Scientist: A phenylalanine stands out at this site, on a helix near the N terminus of the target, an ester cyclase from Streptomycetaceae bacterium NBC_01309. The target sequence is: MHEFPTENFDLLTRHQTAENAHDLDATLTTLAEDCVFHDLASGRRWDGHAGATEYYQTWWAAFDHQVASERLHFASPHIVIAETRWVGRHVGKYWGIAPTGRAIDVPVVIFVTFRDGLMAEERFSWDRASLLAQLDCSPGFWGQR

The starting design, an 86-residue minibinder, is: SKELKEALVIVYGILRQLKYALEDGYSEEDINEFKEHLERTVKKNPELEKAFEEIFKTSKSVAELVRRAKKALREKFGFKGEGSDD

The two are predicted to dock like this:
Amino acid sequence: MHEFPTENFDLLTRHQTAENAHDLDATLTTLAEDCVFHDLASGRRWDGHAGATEYYQTWWAAFDHQVASERLHFASPHIVIAETRWVGRHVGKYWGIAPTGRAIDVPVVIFVTFRDGLMAEERFSWDRASLLAQLDCSPGFWGQR
Amino acid sequence: SKELKEALVIVYGILRQLKYALEDGYSEEDINEFKEHLERTVKKNPELEKAFEEIFKTSKSVAELVRRAKKALREKFGFKGEGSDD
Repeated sequence: MHEFPTENFDLLTRHQTAENAHDLDATLTTLAEDCVFHDLASGRRWDGHAGATEYYQTWWAAFDHQVASERLHFASPHIVIAETRWVGRHVGKYWGIAPTGRAIDVPVVIFVTFRDGLMAEERFSWDRASLLAQLDCSPGFWGQR
Repeated sequence: SKELKEALVIVYGILRQLKYALEDGYSEEDINEFKEHLERTVKKNPELEKAFEEIFKTSKSVAELVRRAKKALREKFGFKGEGSDD
């Protein structure tokens, strides 16, 4: 693998910077108009900029949230696997759970696909039970929504 | 400047990947790809190029280069990066 995907690396850096600033407009500029966000833990899917907007607004309303410390593995010029952590404080309602004020720090693996100089897809894998444990909630609480 | 701030974020990101690549035992070829991207990014900004010139010239290993580069970002540019990434 002799070709480093410089433009996609820099794009991902801009994306992470924007999303960690909770700057929706800047975040959307890095995403393809037909982008997909796919939560592999829940099966939930968000399509397009409207879907991405809903995704970010849900997370930012519930958590003072940041994506921290990405370790990147370039599977191809167009696919990166990011080992990262979602960190934040539980400050708003999340799936029926009232704000607990507790900190979260959960490992997440994100499969990012690039197309035409934009981010086209994020598929993220994470352990929802770990989040619930950090919020001091039983594993069955989530299913009562 | 806006250009300098963006370059600092990208440089810090590359340094993070170099650190992880060393820890994970990546091939010399893969480590060189990150190092080359660092050099190109630094060259786009005269202040960064000046600050990194001695570091590139005199570092004896990639690990030393990463350590010195992170220190330079902190001390010369006030750029701390995220959390306790030391």

Colleague: That is target Phe9, which faces the binder's first two helices. All structures and binding effects here are computed with a model, and none is measured. Each design makes swaps in the binder and is compared with the parent, the best design so far.

Scientist: Binder Tyr20, in helix 1, rests against target Glu70 and Arg71. I can only afford swaps that improve binding. Does Tyr20Gln qualify?

Colleague: It doesn't; predicted binding goes down, and the model cannot place the binder reliably. Glutamine probably lacks the broad face that a ring offers those long side chains.

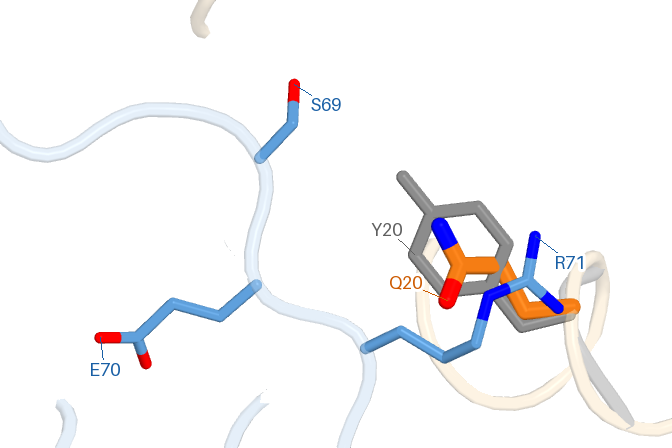
Tyr20Gln on the parent's pose near target Glu70 and Arg71, with the old side chain gray, the new one orange and the target's residues blue. These views use one predicted model apiece and draw its polar contacts as dashes; only those that persist from model to model count as bonds in the text.

Scientist: Binder Ile10, also in helix 1, touches target Asp10 and Thr13. Does Ile10Arg with Tyr20Glu strengthen binding?

Colleague: No, predicted binding gets much weaker, with no dependable pose. Both swaps replace packing side chains with charged ones, which may be costly to bury, but their effects can't be separated.

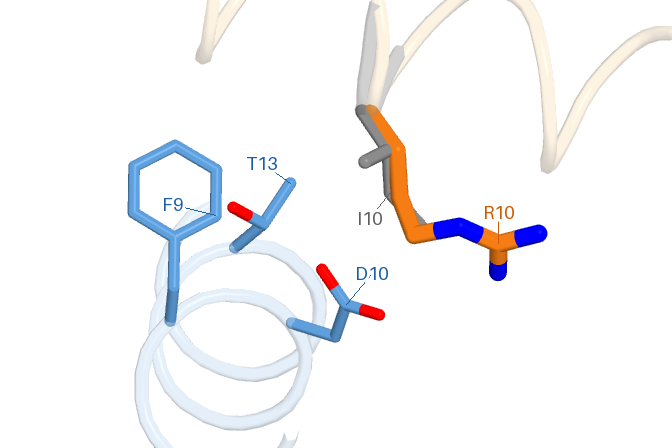
Ile10Arg on the parent's pose, by target Phe9, Asp10 and Thr13.

Scientist: On the same helix, Ile14 contacts target Phe9 and Arg16 contacts target Glu70. Does Ile14Arg with Arg16Gln weaken or strengthen the association?

Colleague: It weakens it sharply in the prediction, and the pose is uncertain. A charge may suit the phenyl ring less than isoleucine does, though removing the arginine near Glu70 could also matter.

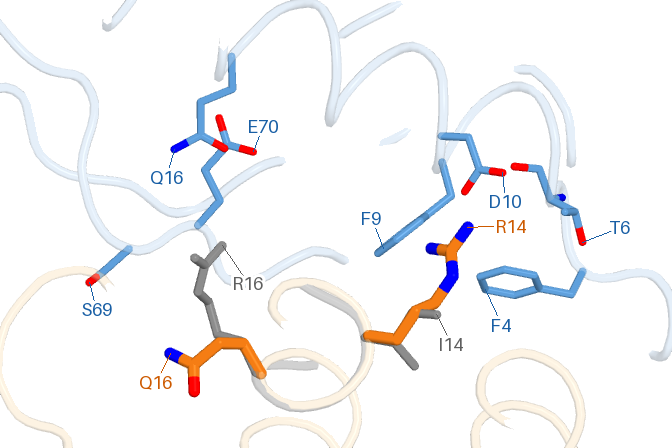
Ile14Arg and Arg16Gln on the parent's pose, by target Phe9 and Glu70.

Scientist: Binder Asp24 forms a salt bridge with target Arg71, while Arg40 in helix 2 only grazes target Thr6. A labmate thinks Asp24Ser with Arg40Met binds more poorly than the parent. Is that true?

Colleague: The prediction agrees. Ser24 hardly reaches Arg71 and Met40 finds no lasting partner. Hydrogen bonds from binder Gln17 to the target's Glu70 backbone and from binder Tyr26 to target His73 also disappear. Losing the charge pair is a plausible cause.

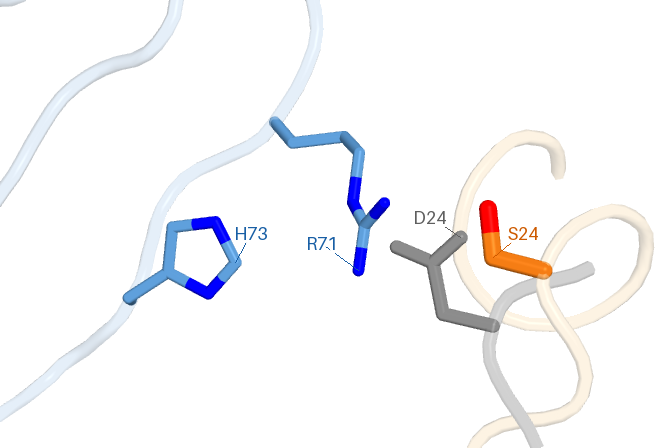
Asp24Ser beside target Arg71 and His73.

Scientist: Gln17, in helix 1, packs against target Phe9, Arg71 and Leu72 and hydrogen-bonds to the backbone of Glu70 and Leu72. Glu82, in the binder's tail, brushes target Ala68 and Ser69. Does Gln17Lys with Glu82Gln earn a place in my budget?

Colleague: It doesn't; computed binding falls steeply and no convincing pose emerges. Glutamine's amide both donates and accepts hydrogen bonds, whereas lysine only donates, which may suit that backbone less well.

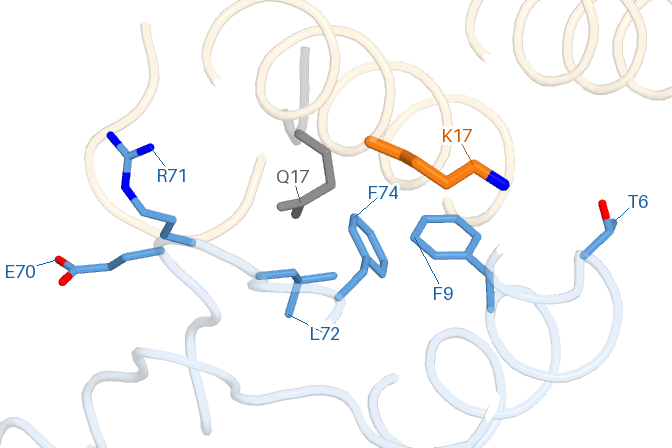
Gln17Lys near target Phe9, Glu70 and Leu72.

Scientist: Binder Glu23, near the end of helix 1, also pairs with target Arg71. Does Glu23Phe together with Gln17Thr strengthen binding?

Colleague: No, the model expects far weaker binding and cannot settle on a pose. Threonine is probably too short to bridge the target backbone, and phenylalanine cannot form a salt bridge. Either could be responsible.

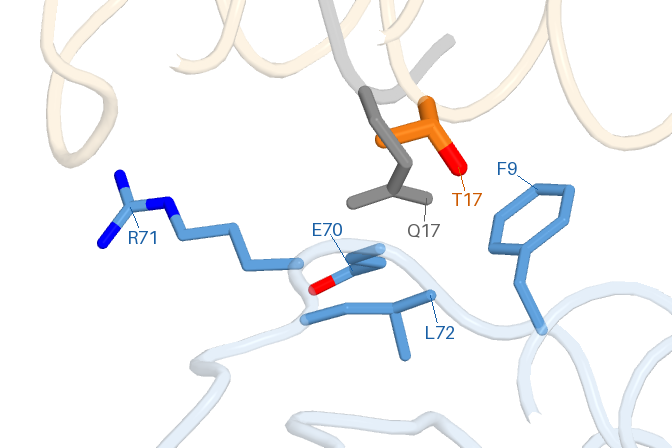
Gln17Thr near target Phe9, Glu70, Arg71 and Leu72.

Scientist: In helix 2, Glu33 lies against target His2 and Phe4. His37 touches target Phe4, Thr6 and Phe9 and hydrogen-bonds to Asp10. Which way does Glu33Lys with His37Gln move the association?

Colleague: Strongly downward, as predicted, leaving the pose in doubt. Histidine combines a flat ring with polar atoms, which glutamine may imitate poorly, but the charge reversal at position 33 clouds the cause.

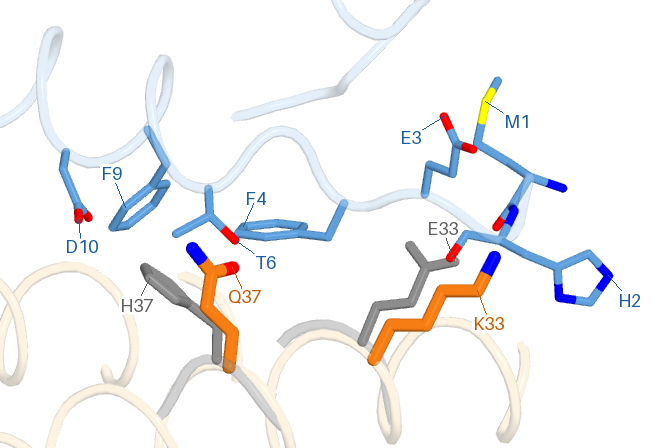
Glu33Lys and His37Gln on the parent's pose, by target His2, Phe4, Phe9 and Asp10.

Scientist: Take Glu33Tyr alone, at that same spot by target His2 and Phe4. Is it true that it binds more poorly than the parent?

Colleague: No, it is predicted to bind more strongly and becomes the parent. Tyr33 keeps those neighbors, adds target Thr6 and Phe74, and hydrogen-bonds to the Phe4 backbone, although binder Phe34 and His37 lose touch with Phe4. A ring probably fills this aromatic corner better than a carboxylate.

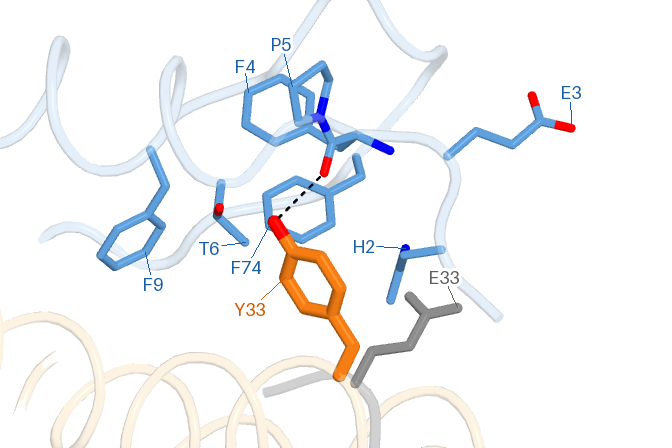
Glu33Tyr among target His2, Phe4, Thr6 and Phe74.

Scientist: Asp30, in helix 2, skims target His2, and His37 still contacts target Thr6, Phe9 and Asp10. Does Asp30Ser with His37Met qualify as an improvement?

Colleague: It doesn't; modelled binding drops a long way. Ser30 just brushes target Met1. Met37 keeps the packing but loses the hydrogen bond to Asp10, and binder Tyr33 leaves target Thr6. Despite some new contacts nearby, this suggests that position 37 needs more than hydrophobic bulk.

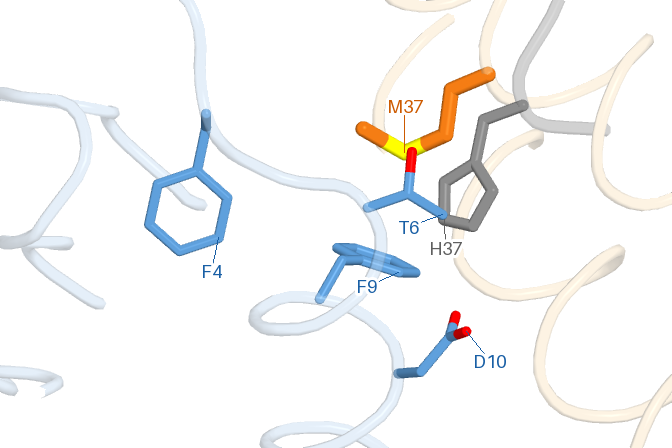
His37Met beside target Thr6, Phe9 and Asp10.

Scientist: Binder Gln17 still holds the backbone of target Glu70 and Leu72, and Tyr20 covers Glu70 and Arg71. Does Gln17Lys with Tyr20Leu strengthen binding?

Colleague: No, predicted binding gets weaker. Lys17 bonds to target Ser69 and the Glu70 backbone but lets go of the Leu72 backbone. Leu20 touches only Glu70, and binder Glu23 loses its bridge to Arg71. The new hydrogen bonds apparently don't make up for those losses.

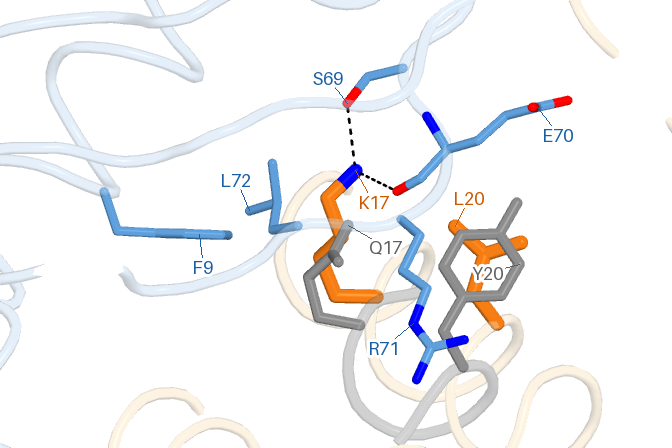
Gln17Lys and Tyr20Leu along target Ser69, Glu70, Arg71 and Leu72.

Scientist: Tyr26, in the loop after helix 1, now hydrogen-bonds to the backbone of target Leu72. Lys76, in helix 4, has no regular target partner. Does Tyr26Gln with Lys76Glu weaken or strengthen the association?

Colleague: It strengthens it in the model, and both swaps carry forward. Neither new residue holds on to the target, though binder Arg16 gains a hydrogen bond to the target's Ser69 backbone. The contacts don't really explain the gain.

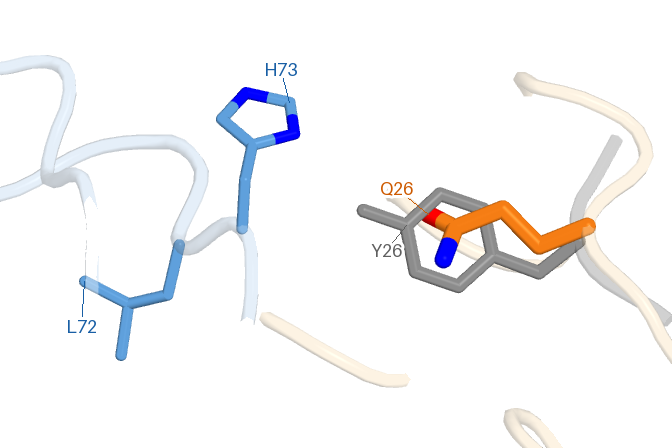
Tyr26Gln near target Leu72 and His73.

Scientist: With Arg16 on that backbone and Ile14 against target Phe9, does Ile14Trp with Arg16Tyr bind more poorly than the parent?

Colleague: Yes, far more poorly by prediction, and without a trustworthy pose. Tryptophan may crowd Phe9, and tyrosine may not reproduce arginine's reach and hydrogen bonding.

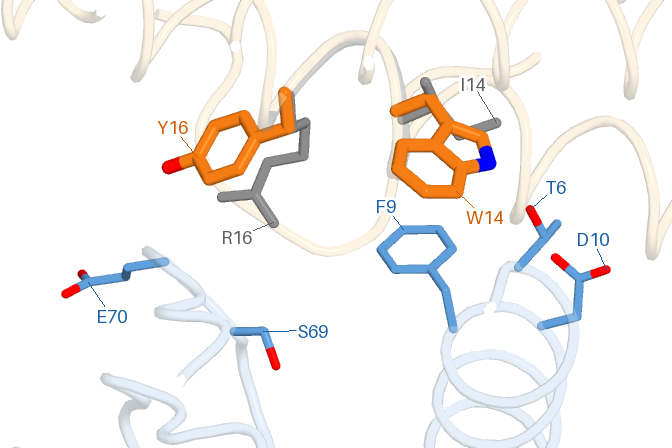
Ile14Trp and Arg16Tyr near target Phe9, Ser69 and Glu70.

Scientist: Gln17Glu changes the link to the target's Glu70 and Leu72 backbone, and His37Phe changes the partner of target Thr6, Phe9 and Asp10. Is the pair worth my budget?

Colleague: It isn't; expected binding falls heavily and the placement becomes unreliable. The shapes are similar, but neither glutamate nor phenylalanine has a side-chain hydrogen-bond donor, which probably matters here.

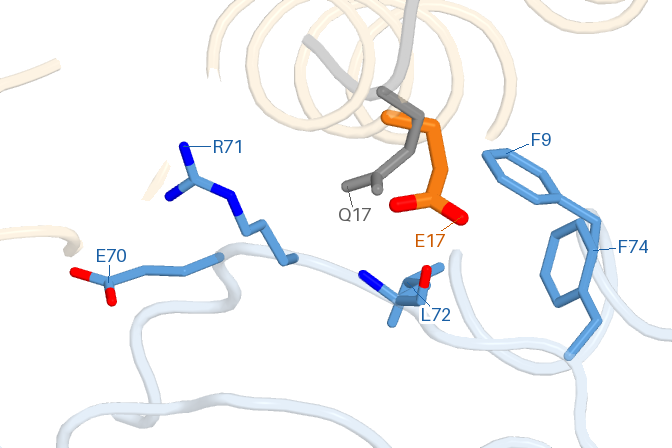
Gln17Glu on the parent's pose, by target Phe9, Glu70 and Leu72.

Scientist: Binder Tyr33 sits against target Phe4, Thr6 and Phe74 and bonds to the Phe4 backbone. Does Tyr33Phe strengthen binding?

Colleague: No, computed binding gets weaker. Phe33 keeps that packing and touches target His2, but the hydrogen bond is gone, and binder Val9 and Ile10 slip off target Thr13. Since only the hydroxyl is removed, it likely helps anchor the ring.

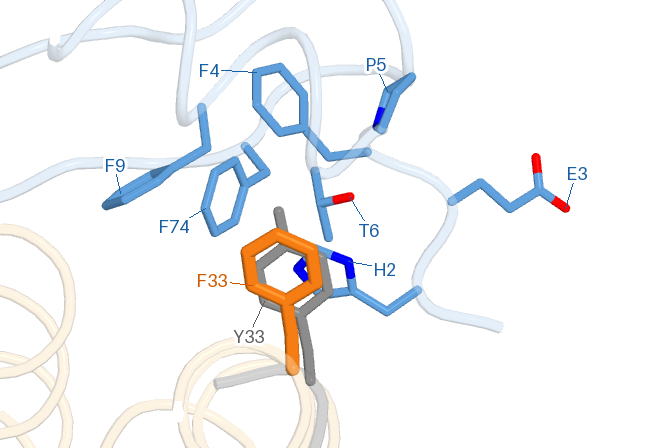
Tyr33Phe among target His2, Phe4, Thr6 and Phe74.

Scientist: In the tail, Glu82 lightly touches target Gln16, Ala68 and Ser69, and Ser84 has no stable contact. What does Glu82Phe with Ser84Pro do to the association?

Colleague: The prediction is that it strengthens it, so this is the new parent. Phe82 lies on target Thr13, Gln16 and Thr17, and its backbone bonds to Asn20. Pro84 settles on target Gln66, Ala68 and Val87, while binder Asp85 pairs with target Arg85. Binder Arg16 loses its backbone bond, but the tail seems to more than compensate by covering additional surface, perhaps stiffened by proline. Neither swap can take sole credit.

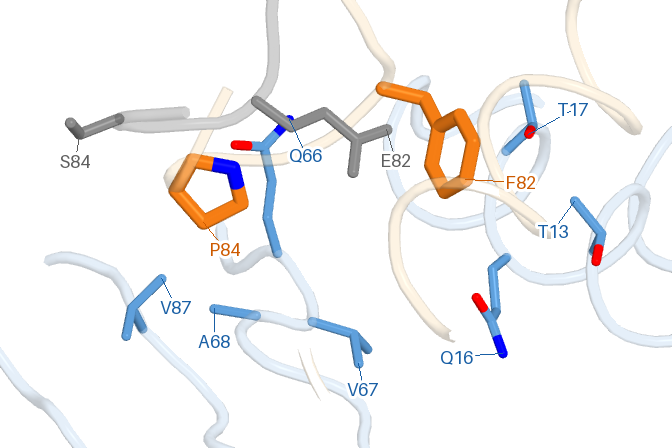
Glu82Phe and Ser84Pro by target Thr13, Gln16, Thr17, Gln66, Ala68 and Val87, with the old binder laid onto the new pose.

Scientist: In helix 1, Val9 now contacts target Thr17, and Gly13 scarcely meets target Phe9 and Thr13. Would Val9Ala with Gly13Ala bind more poorly than the parent?

Colleague: No, it is expected to bind more strongly, and both swaps stay. Ala9 makes only glancing contact, but Ala13 packs against Phe9 and Thr13, and binder Glu6 gains a salt bridge to target Arg14. The added methyl may fill a small gap, and alanine favors a helix more than either old residue.

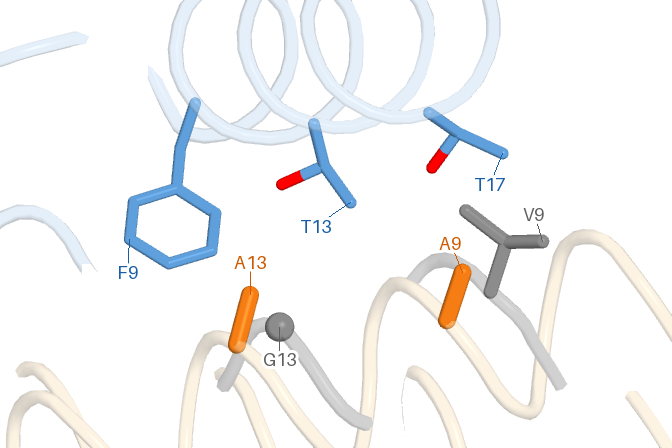
Val9Ala and Gly13Ala facing target Phe9, Thr13 and Thr17.

Scientist: Ala13 occupies that spot by target Phe9 and Thr13, while binder Asp30 has no steady partner. Does Ala13Val with Asp30Glu qualify for the budget?

Colleague: It doesn't; predicted binding is about flat, so the parent stays. Val13 keeps Phe9 but loses Thr13, and Glu30 grazes target His2. Binder Arg16 and Tyr20 gain polar contacts with target Glu70, while binder Phe82 loses target Gln16 and Asn20. These changes may cancel out.

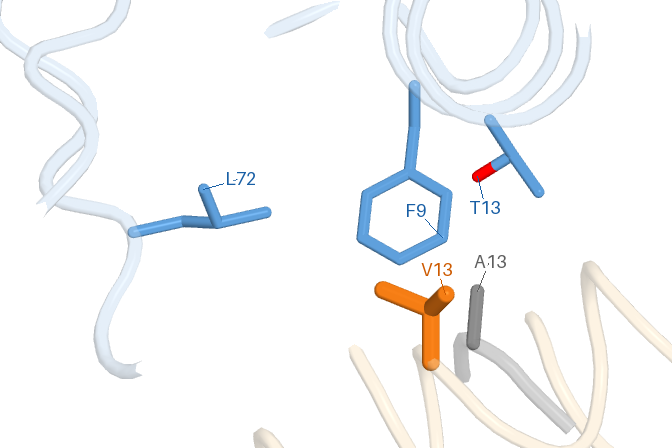
Ala13Val near target Phe9, Thr13 and Leu72.

Scientist: Binder Glu6 pairs with target Arg14, and Ile14 leans on target Phe9. Does Glu6Gln with Ile14Gln strengthen binding?

Colleague: No, modelled binding gets much weaker and the binder shifts. Gln6 lies on target Thr17 with no salt bridge, Gln14 hardly meets Phe9, and binder Ala13 loses its packing. The charge pair and the hydrophobic contact may both help position helix 1.

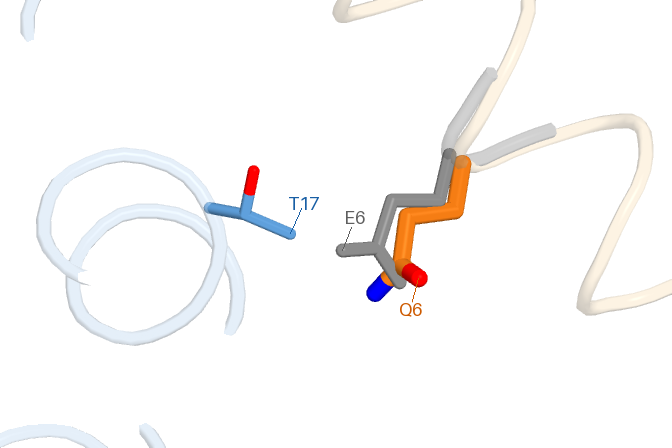
Glu6Gln near target Thr17, with the old binder laid onto the new pose.

Scientist: Binder Ile10 touches target Asp10 and Thr13, and His37 packs on target Thr6 and Phe9 while bonding to Asp10. Does Ile10Val with His37Gln weaken or strengthen the association?

Colleague: It weakens it greatly in the prediction, and the pose moves. Val10 keeps only Thr13 and Gln37 only Phe9, while binder Glu6 and Ala13 lose their partners. Both swaps give up Asp10, which may be what unseats the binder.

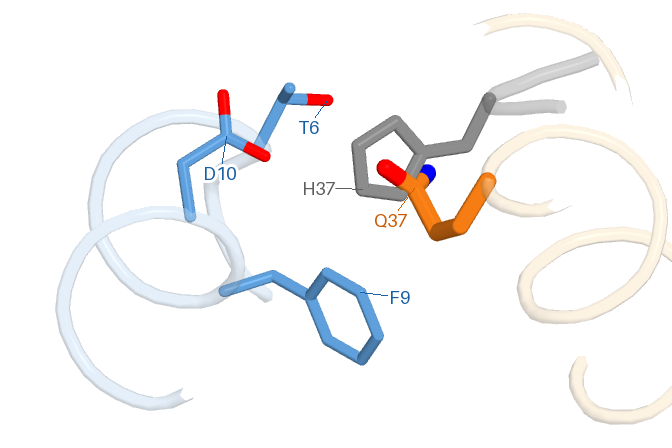
His37Gln beside target Thr6, Phe9 and Asp10.

Scientist: Which design comes out best, and what does this target want?

Colleague: The best combines Val9Ala, Gly13Ala, Tyr26Gln, Glu33Tyr, Lys76Glu, Glu82Phe and Ser84Pro. It is predicted to bind far better than the start, with a confidently modelled interface. Its sequence is: SKELKEALAIVYAILRQLKYALEDGQSEEDINYFKEHLERTVKKNPELEKAFEEIFKTSKSVAELVRRAKKALREEFGFKGFGPDD

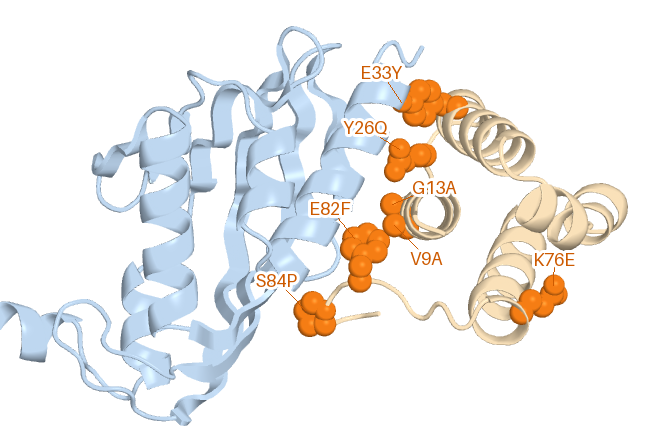
The final complex, with the target pale blue, the binder pale orange and the side chains that differ from the start as orange spheres.

Colleague: The predictions favor compact nonpolar side chains around target Phe9 and Thr13, supplied by binder Ile10, Ala13 and Ile14. They favor polar groups that also pack: Gln17 at the target's Glu70 and Leu72 backbone, His37 at target Asp10, and Tyr33 at the target's Phe4 backbone. Target Arg71 suits the ring of binder Tyr20 with acidic Glu23 and Asp24 nearby, and target Arg14 suits binder Glu6. In the tail, Phe82 and Pro84 extend the interface toward target Gln16 and Val87.

The predictions discourage charged, polar or oversized replacements for the isoleucines, losing the ring at position 20 or the hydroxyl at 33, and replacing Gln17 or His37. The evidence is most direct for Tyr20 and Tyr33, since the other positions change only in pairs.